Scientist: This site on an Actinomycetes HTH marR-type domain-containing protein is mostly helical, with oily side chains lying among polar and charged ones. How does a nanobody cover the oily parts while accommodating groups that would otherwise face water?

The target is: MTEQDGPELTFLLGLGFQLVLGEFTARVAAAGYPDLRPVHGMVFQILHAQGTTGTELAARLGVTKQAAGQIVDDLERRGYLRREPHPAGGRRKLVVLTDAARRHLMTAGAILHELEAELGDRTGADIPTLRRELSRLVTGLSDGEPPPLRPVW

The starting nanobody is: QVQLVESGGGMVQPGGSLRLSCAASGFTFSSYEMSWVRRAPGKGPEWVSSINDDGSRTLYADSVKGRFTISRDNAKNTLYLQMNSLKPEDTALYYCAKVEPGLFGLYYDWGQGTQVTVSS

Structure prediction before any mutation:
């Protein structure tokens, strides 16, 4: 519990993410989605532009094929995803969003936008500067295209 | 720089109609999904409607379905929201939003908003 003034940067990044994500999740639940977690939003975001195979989804999430398959099975059962024949043919199916998932994605986006807009006034932090510096950090560490954000949280 | 300018708001009686417009510049409008989002007094944002890049797919919040119609004119870089059968609950600041990929949801670039007030 006791921390020095000026804790480690890595701790601040983790805790800041955890706090913002926790509040985002609570607001999404209050907006009518108590049964969806942030990983589900990540899945929907990946699928928004176009459907993918389960293997492609796993790669983009940074999880195993088995883990991605379990997430897809759950979301299909709950009416957020469906599997369709792949347009190129073959043995694997294309995973696509339903309208319910698209509605969630739009609602969650509006909530996140509002939450992020509140951060400066609520905390006194210089959010524009923080965003710029975090962008520089990510770009500098990535040396190209950043890796997927793994849903280990 | 993305610029989105909403217009067409005003005061109307319950049951009335308004048509909102949004002039877009600073990006290739025809390449992006667009949304309307509203903020009622003392409340957080509520997503209202979305339309994909070529206008072939539209989606509406349950609270406005059957009363509101989203459309776009890609030749004029303009987004529209036709609002019919307006209710006092529709009173809000209405924002035109450019939709971009986010992490847990879609990211928005917003305009300044146009006020819609529905009162007796």
């Amino acid at each position: 519990m006791t921390e020095q003034d000026g804790p480690e940067l890595t701790f601040l990044l983790g805790l800041g993410f955890q706090l913002v994500l926790g509040e985002f999740t609570a607001r999404v639940a209050a907006a009518g989605y108590p049964d969806l977690r942030p990983v589900h939003g990540m899945v929907f975001q990946i699928l928004h532009a176009q459907g993918t195979t389960g293997t492609e989804l796993a790669a983009r999430l940074g999880v195993t094929k088995q883990a991605a398959g379990q997430i897809v099975d759950d979301l299909e059962r709950r009416g957020y995803l469906r599997r369709e024949p792949h347009p190129a043919g073959g043995r694997r199916k294309l995973v696509v969003l339903t309208d319910a998932a698209r509605r969630h994605l739009m609602t969650a986006g509006a909530i996140l936008h509002e939450l992020e807009a509140e951060l400066g006034d609520r905390t006194g932090a210089d959010i524009p500067t923080l965003r710029r510096e975090l962008s520089r950090l990510v770009t500098g560490l990535s040396d190209g295209e950043p890796p997927p954000l793994r849903p280990v949280w | 720089q993305v610029q989105l300018v909403e217009s067409g708001g005003g005061m109307v009686q319950p049951g009335g109609s308004l048509r909102l417009s949004c002039a877009a510049s600073g990006f290739t409008f025809s390449s992006y999904e667009m949304s309307w989002v509203r903020r009622a007094p003392g409340k957080g944002p509520e997503w209202v409607s979305s339309i994909n890049d070529d206008g072939s797919r539209t989606l509406y919040a349950d609270s406005v379905k059957g009363r509101f119609t989203i459309s776009r004119d890609n030749a004029k870089n303009t987004l529209y929201l036709q609002m019919n059968s307006l209710k006092p609950e529709d009173t809000a600041l209405y924002y035109c939003a450019k939709v971009e990929p986010g992490l847990f949801g879609l990211y928005y670039d917003w305009g300044q908003g146009t006020q819609v007030t529905v009162s007796s």

Colleague: We can follow that change by change, though both the structures and the binding effects come from computation, with no experiment to confirm them. Each design is compared with the template, the best design so far. Numbering runs sequentially along each chain, not by an antibody scheme.

Scientist: What does G105A do in the binder's CDR3?

Colleague: It is predicted to be beneficial, and it enters the template. Glycine only grazes the target, whereas alanine rests against target F24 and A108, and binder F104 gains contact with target G41. The added methyl probably fills a small hydrophobic gap.

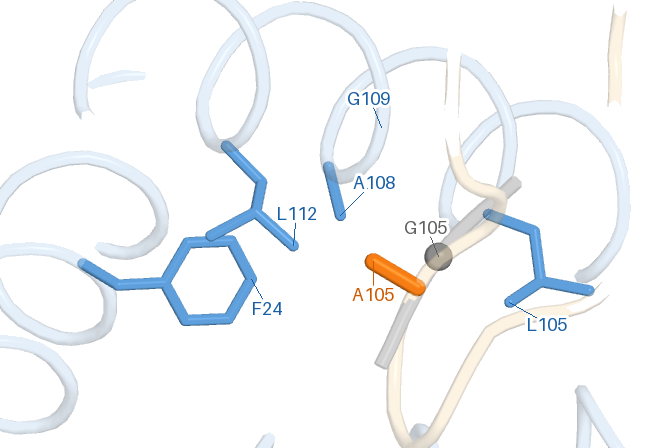
G105A near target F24, L105, A108, G109 and L112, with the old side chain in gray, the new in orange and target residues in blue. Only one of the repeated predictions is pictured each time, with dashes for its possible hydrogen bonds; the description keeps to bonds found in a majority of the models.

Scientist: And E33A, in CDR1?

Colleague: Computed binding goes down sharply. The glutamate hydrogen-bonds to target H48 and leans on M106, while alanine keeps no steady contact, presumably for lack of reach. Binder L59, F104 and A105 also lose some packing.

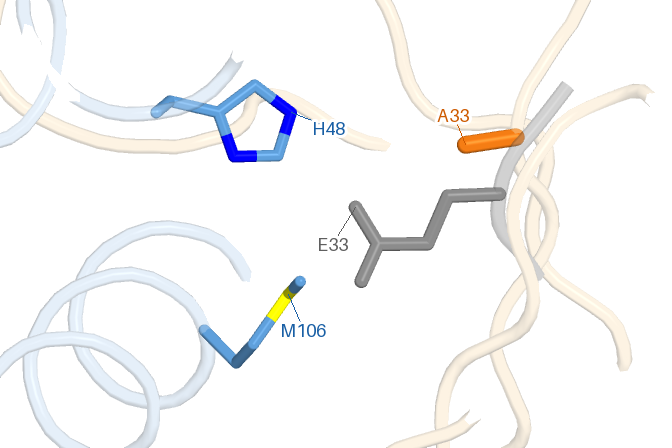
E33A beside target H48 and M106.

Scientist: What about P101E in CDR3?

Colleague: It is predicted to be neutral, so proline stays. Glutamate hydrogen-bonds to target Q45, which proline only brushes, but the backbone of binder G102 loses its own bond to Q45. The exchange may simply cancel out.

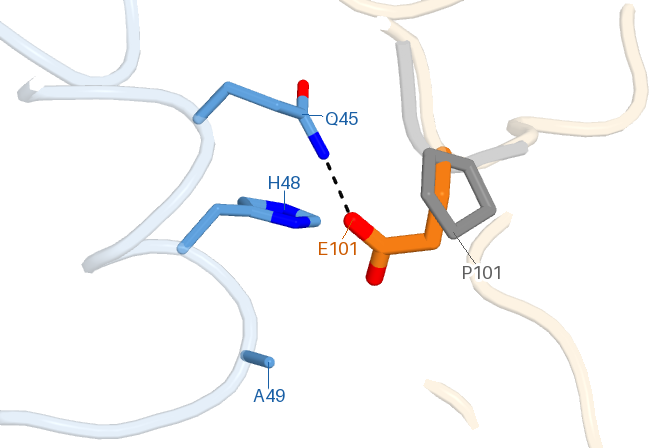
P101E with target Q45, H48 and A49.

Scientist: Further along that loop, how does F104E fare?

Colleague: Computed binding is about unchanged, and the template stands. Phenylalanine nestles among target F17, L21, F24, P38, G41 and M42, a patch ill suited to a charge, and glutamate merely skims Q45. However, the pose shifts: binder V99 meets target M106, and binder L103 moves onto target Q45 and I46, which may compensate.

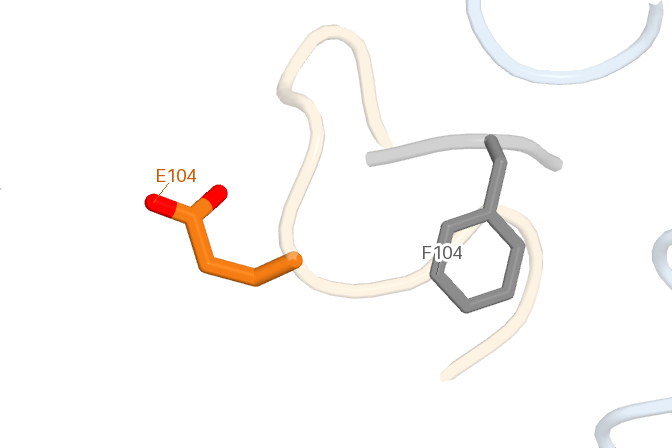
F104E, with the old binder laid onto the new pose.

Scientist: Suppose P101T and G102N come together?

Colleague: The pair underperforms in silico. Both new residues touch the target only lightly, the backbone bond from position 102 to target Q45 disappears, and binder F104 and A105 lose some packing. The loop may sit less well, but neither change can be blamed alone.

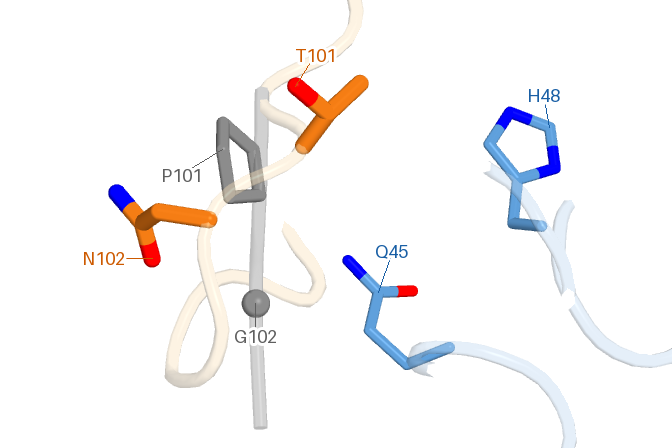
P101T and G102N near target Q45 and H48, with the old binder laid onto the new pose.

Scientist: What happens with F104L?

Colleague: The predicted effect is neutral, and phenylalanine is retained. Leucine keeps target F24, P38 and M42 and adds W153, while giving up F17, L21 and G41. A smaller hydrophobic group apparently covers this patch adequately.

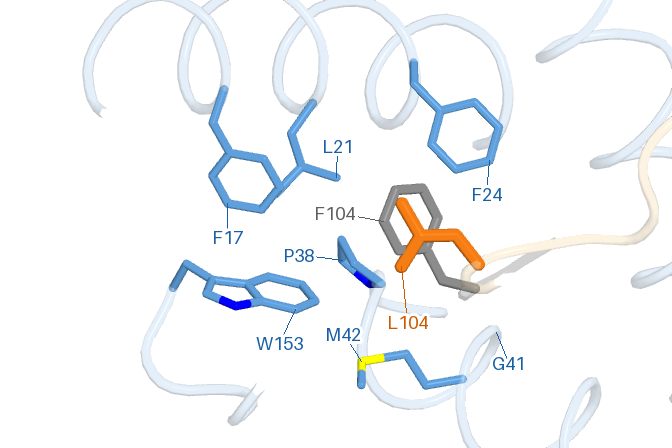
F104L among target F17, L21, F24, P38, G41, M42 and W153.

Scientist: And P101S?

Colleague: It performs on a par with the template in silico and is not kept. Serine, like proline, scarcely reaches target Q45, suggesting that the ring contributes little directly.

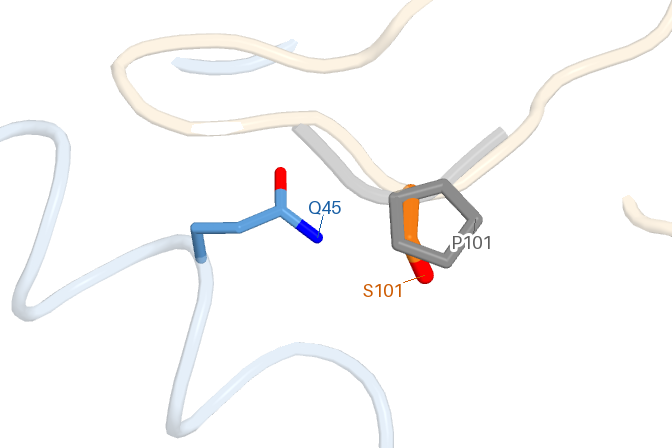
P101S next to target Q45.

Scientist: How about E33H with L106W in CDR3?

Colleague: Together they are predicted to be deleterious. Histidine loses glutamate's hold on target H48 and M106. Tryptophan keeps leucine's contacts with target H48, L105 and M106, and its backbone bonds to that of L105. Given E33A, the missing glutamate is a plausible cause, though this design doesn't isolate it.

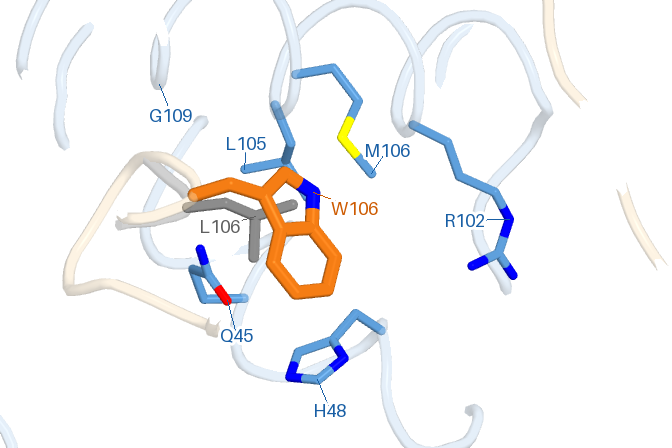
L106W with target H48, L105, M106 and nearby residues.

Scientist: What does L59N do in CDR2?

Colleague: The predicted effect is strongly negative. Leucine lies against target D99, R102 and R103, whereas asparagine hardly meets R102. Charged residues have hydrocarbon stems too, and leucine probably exploits those. The salt bridge from binder R39 to target E114 is also lost.

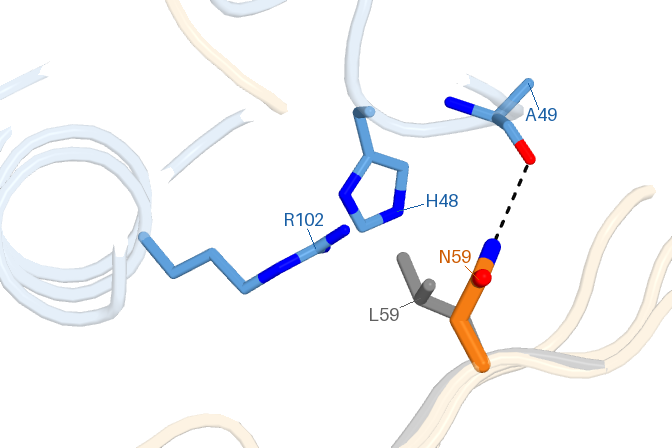
L59N near target H48, A49 and R102, with the old binder laid onto the new pose.

Scientist: Back in CDR3, what of L106P with Y108L?

Colleague: Computed binding goes up, and both join the template. Proline keeps target L105 and M106 and trades H48 for G109. Leucine gives up tyrosine's hydrogen bond to the backbone of target M106, but still covers G109 and A110 and bonds through its own backbone to H113. Binder V99 also gains target M106. Proline may stiffen the loop, or smaller side chains may fit this helix better, but the credit belongs to the pair.

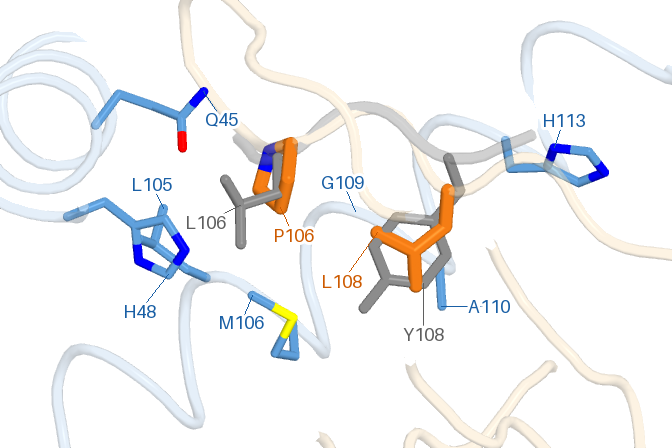
L106P and Y108L with target H48, L105, M106, G109, A110 and H113.

Scientist: How does P101E behave on this template?

Colleague: Here it underperforms in silico. Proline's faint contact with target Q45 gives way to faint contacts with H48 and A49, without the hydrogen bond glutamate makes on the earlier template. Its effect seems to depend on the surrounding loop.

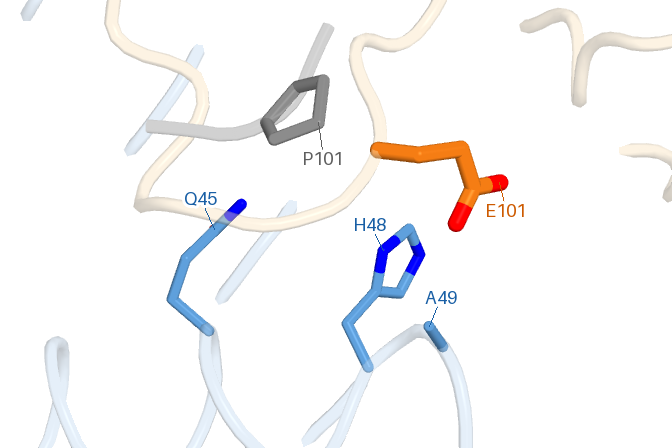
P101E alongside target Q45, H48 and A49.

Scientist: And F104R?

Colleague: It is predicted to be highly deleterious. Arginine abandons phenylalanine's hydrophobic patch and only grazes target Q45. The pose shifts, and binder G102, L103 and A105 lose contacts. Charge alone seems an incomplete explanation, since F104E is tolerated on the earlier template; this rearrangement may compensate less well.

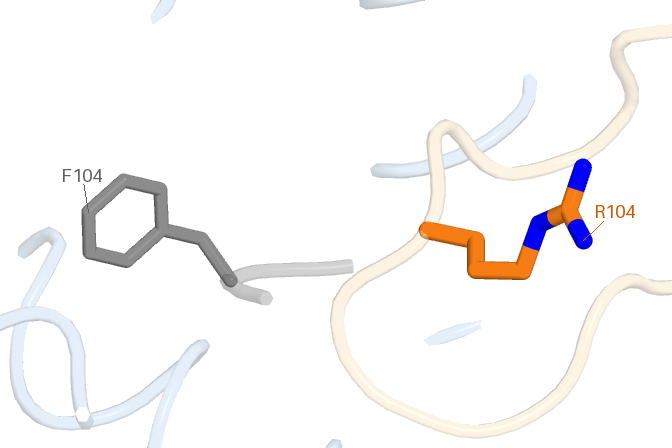
F104R, with the old binder superimposed on the new pose.

Scientist: What about its neighbor, L103V?

Colleague: That design outperforms in silico and becomes the template. Valine keeps leucine's contact with target M42 and releases L149, which binder F104 picks up. The shorter side chain may give the ring room to settle.

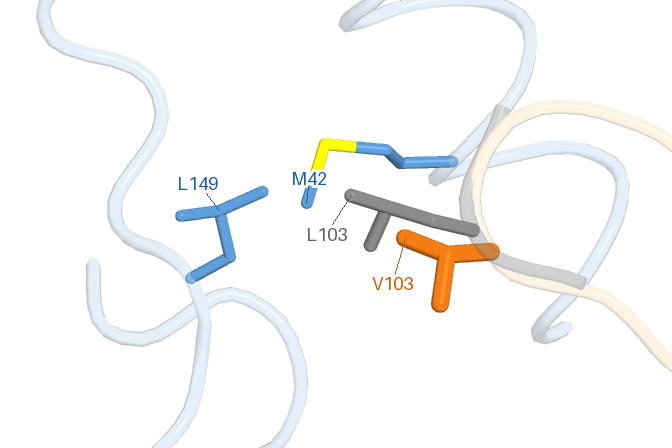
L103V beside target M42 and L149.

Scientist: What follows from L108V?

Colleague: Computed binding holds roughly level, so leucine remains. Valine keeps target G109 and the backbone bond to H113, while exchanging packing against A110 for H113. Either aliphatic residue seems to serve.

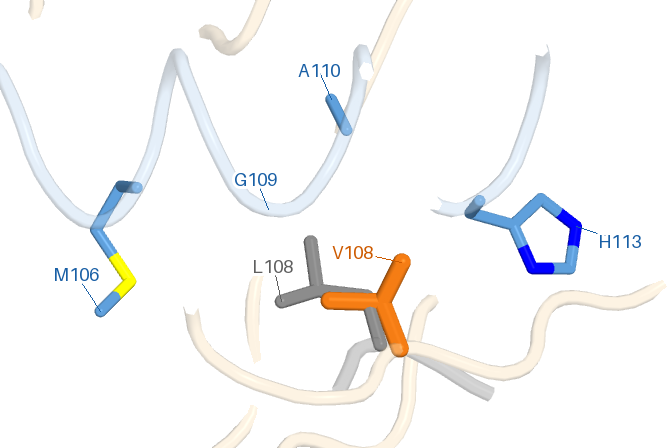
L108V with target M106, G109, A110 and H113.

Scientist: And R57F in CDR2, combined with A105I?

Colleague: Computed binding drops steeply. Phenylalanine replaces a like-charge encounter with target R102 by packing against it. Isoleucine extends beyond alanine's partner, target A108, to F24, L105, G109 and L112. Yet binder V99, V103 and F104 lose target M106, M42 and F17, respectively. Bulk at 105 may displace its neighbors, although R57F could contribute.

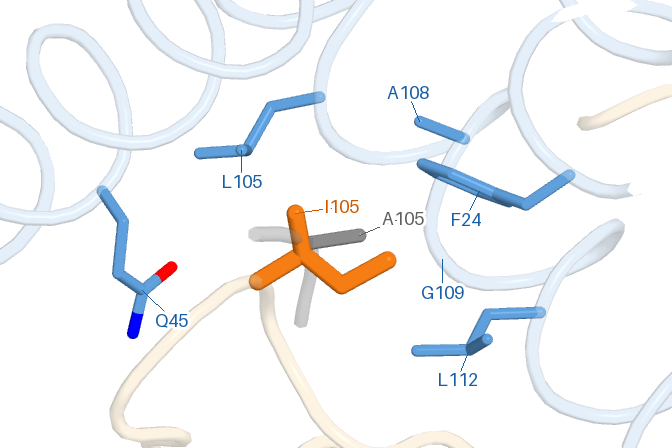
A105I among target F24, Q45, L105, A108, G109 and L112.

Scientist: How does G102L turn out?

Colleague: Its predicted effect is negative. The backbone bond to target Q45 survives, and binder Y107 even gains a hydrogen bond and packing with target H113. The contacts don't explain the decline.

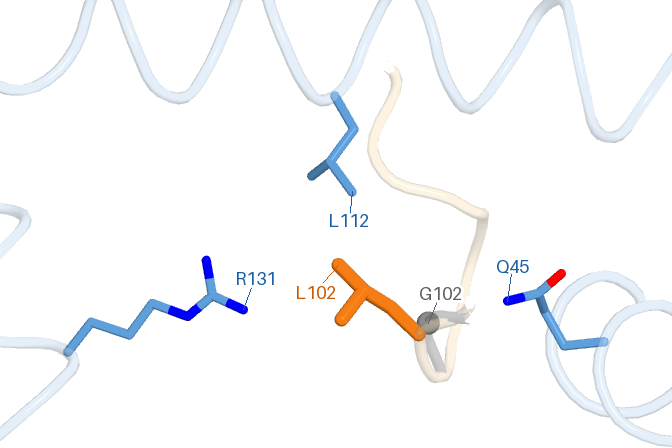
G102L with target Q45, L112 and R131.

Scientist: What does R57D do?

Colleague: It is predicted to be neutral and isn't carried forward. Arginine puts a positive charge near target R102, whereas aspartate forms a salt bridge with it. Water may screen this pairing enough that its sign matters little.

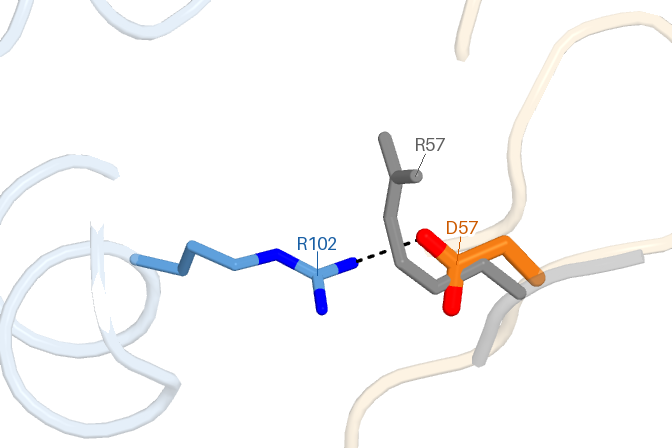
R57D beside target R102.

Scientist: And E33Q together with A105Q?

Colleague: They underperform by a wide margin in silico. Position 33 loses its hydrogen bond to target H48. Position 105 leaves target A108 for F24, G41 and L112, placing an amide in nonpolar surroundings. Binder V103 loses target M42, and binder F104 loses target F17 and W153. Either change could be responsible.

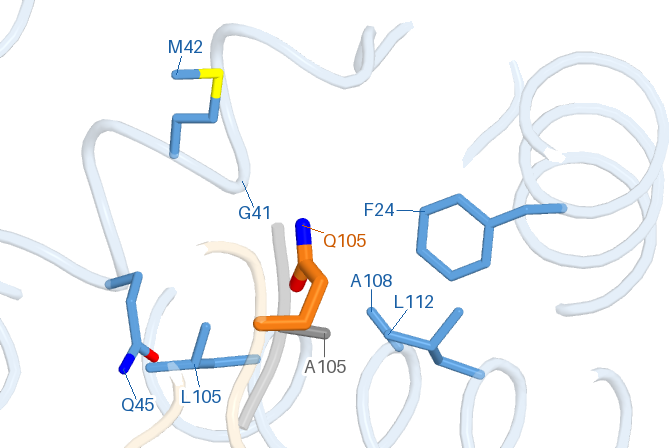
A105Q with target F24, G41, A108, L112 and nearby residues.

Scientist: Which design is best overall?

Colleague: The one carrying G105A, L106P, Y108L and L103V, which far outperforms the start in silico and has a confidently predicted interface.

Its sequence is: QVQLVESGGGMVQPGGSLRLSCAASGFTFSSYEMSWVRRAPGKGPEWVSSINDDGSRTLYADSVKGRFTISRDNAKNTLYLQMNSLKPEDTALYYCAKVEPGVFAPYLDWGQGTQVTVSS

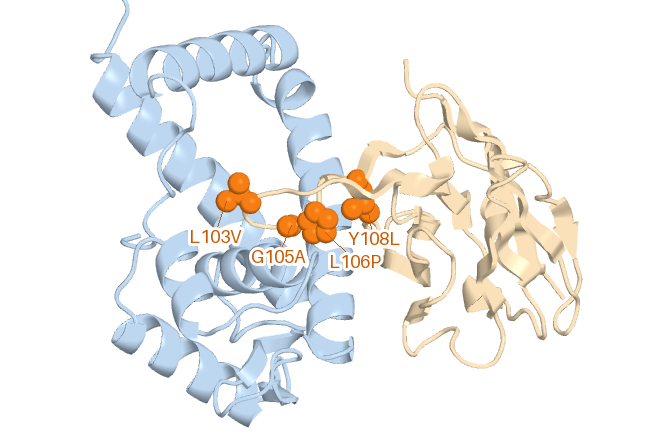
The whole final complex, with the target pale blue, the binder pale orange and side chains that differ from the start as orange spheres.

Scientist: So what does this target want from a binder?

Colleague: The predictions favor a compact, hydrophobic CDR3. Valine at 103 meets target M42, phenylalanine or leucine at 104 covers the patch around target P38 and M42, and alanine at 105 fits against target A108. Proline at 106, paired with leucine or valine at 108, follows the target helix around G109. Glycine is preferred at 102, where the backbone bonds to target Q45.

Outside that loop, they favor glutamate at 33 to hydrogen-bond with target H48, and leucine at 59 against target D99, R102 and R103. The framework also takes part in the model, with binder R39, W47 and W110 meeting target E114, M106 and H113, respectively, though no change tests them.

The predictions argue against alanine at 33, asparagine at 59, leucine at 102, arginine at 104 and, in the later loop, glutamate at 101. Large residues at 105 look risky, but appear only alongside other changes. An extra salt bridge or hydrogen bond does not guarantee better computed binding, so judge each new contact together with what its neighbors lose.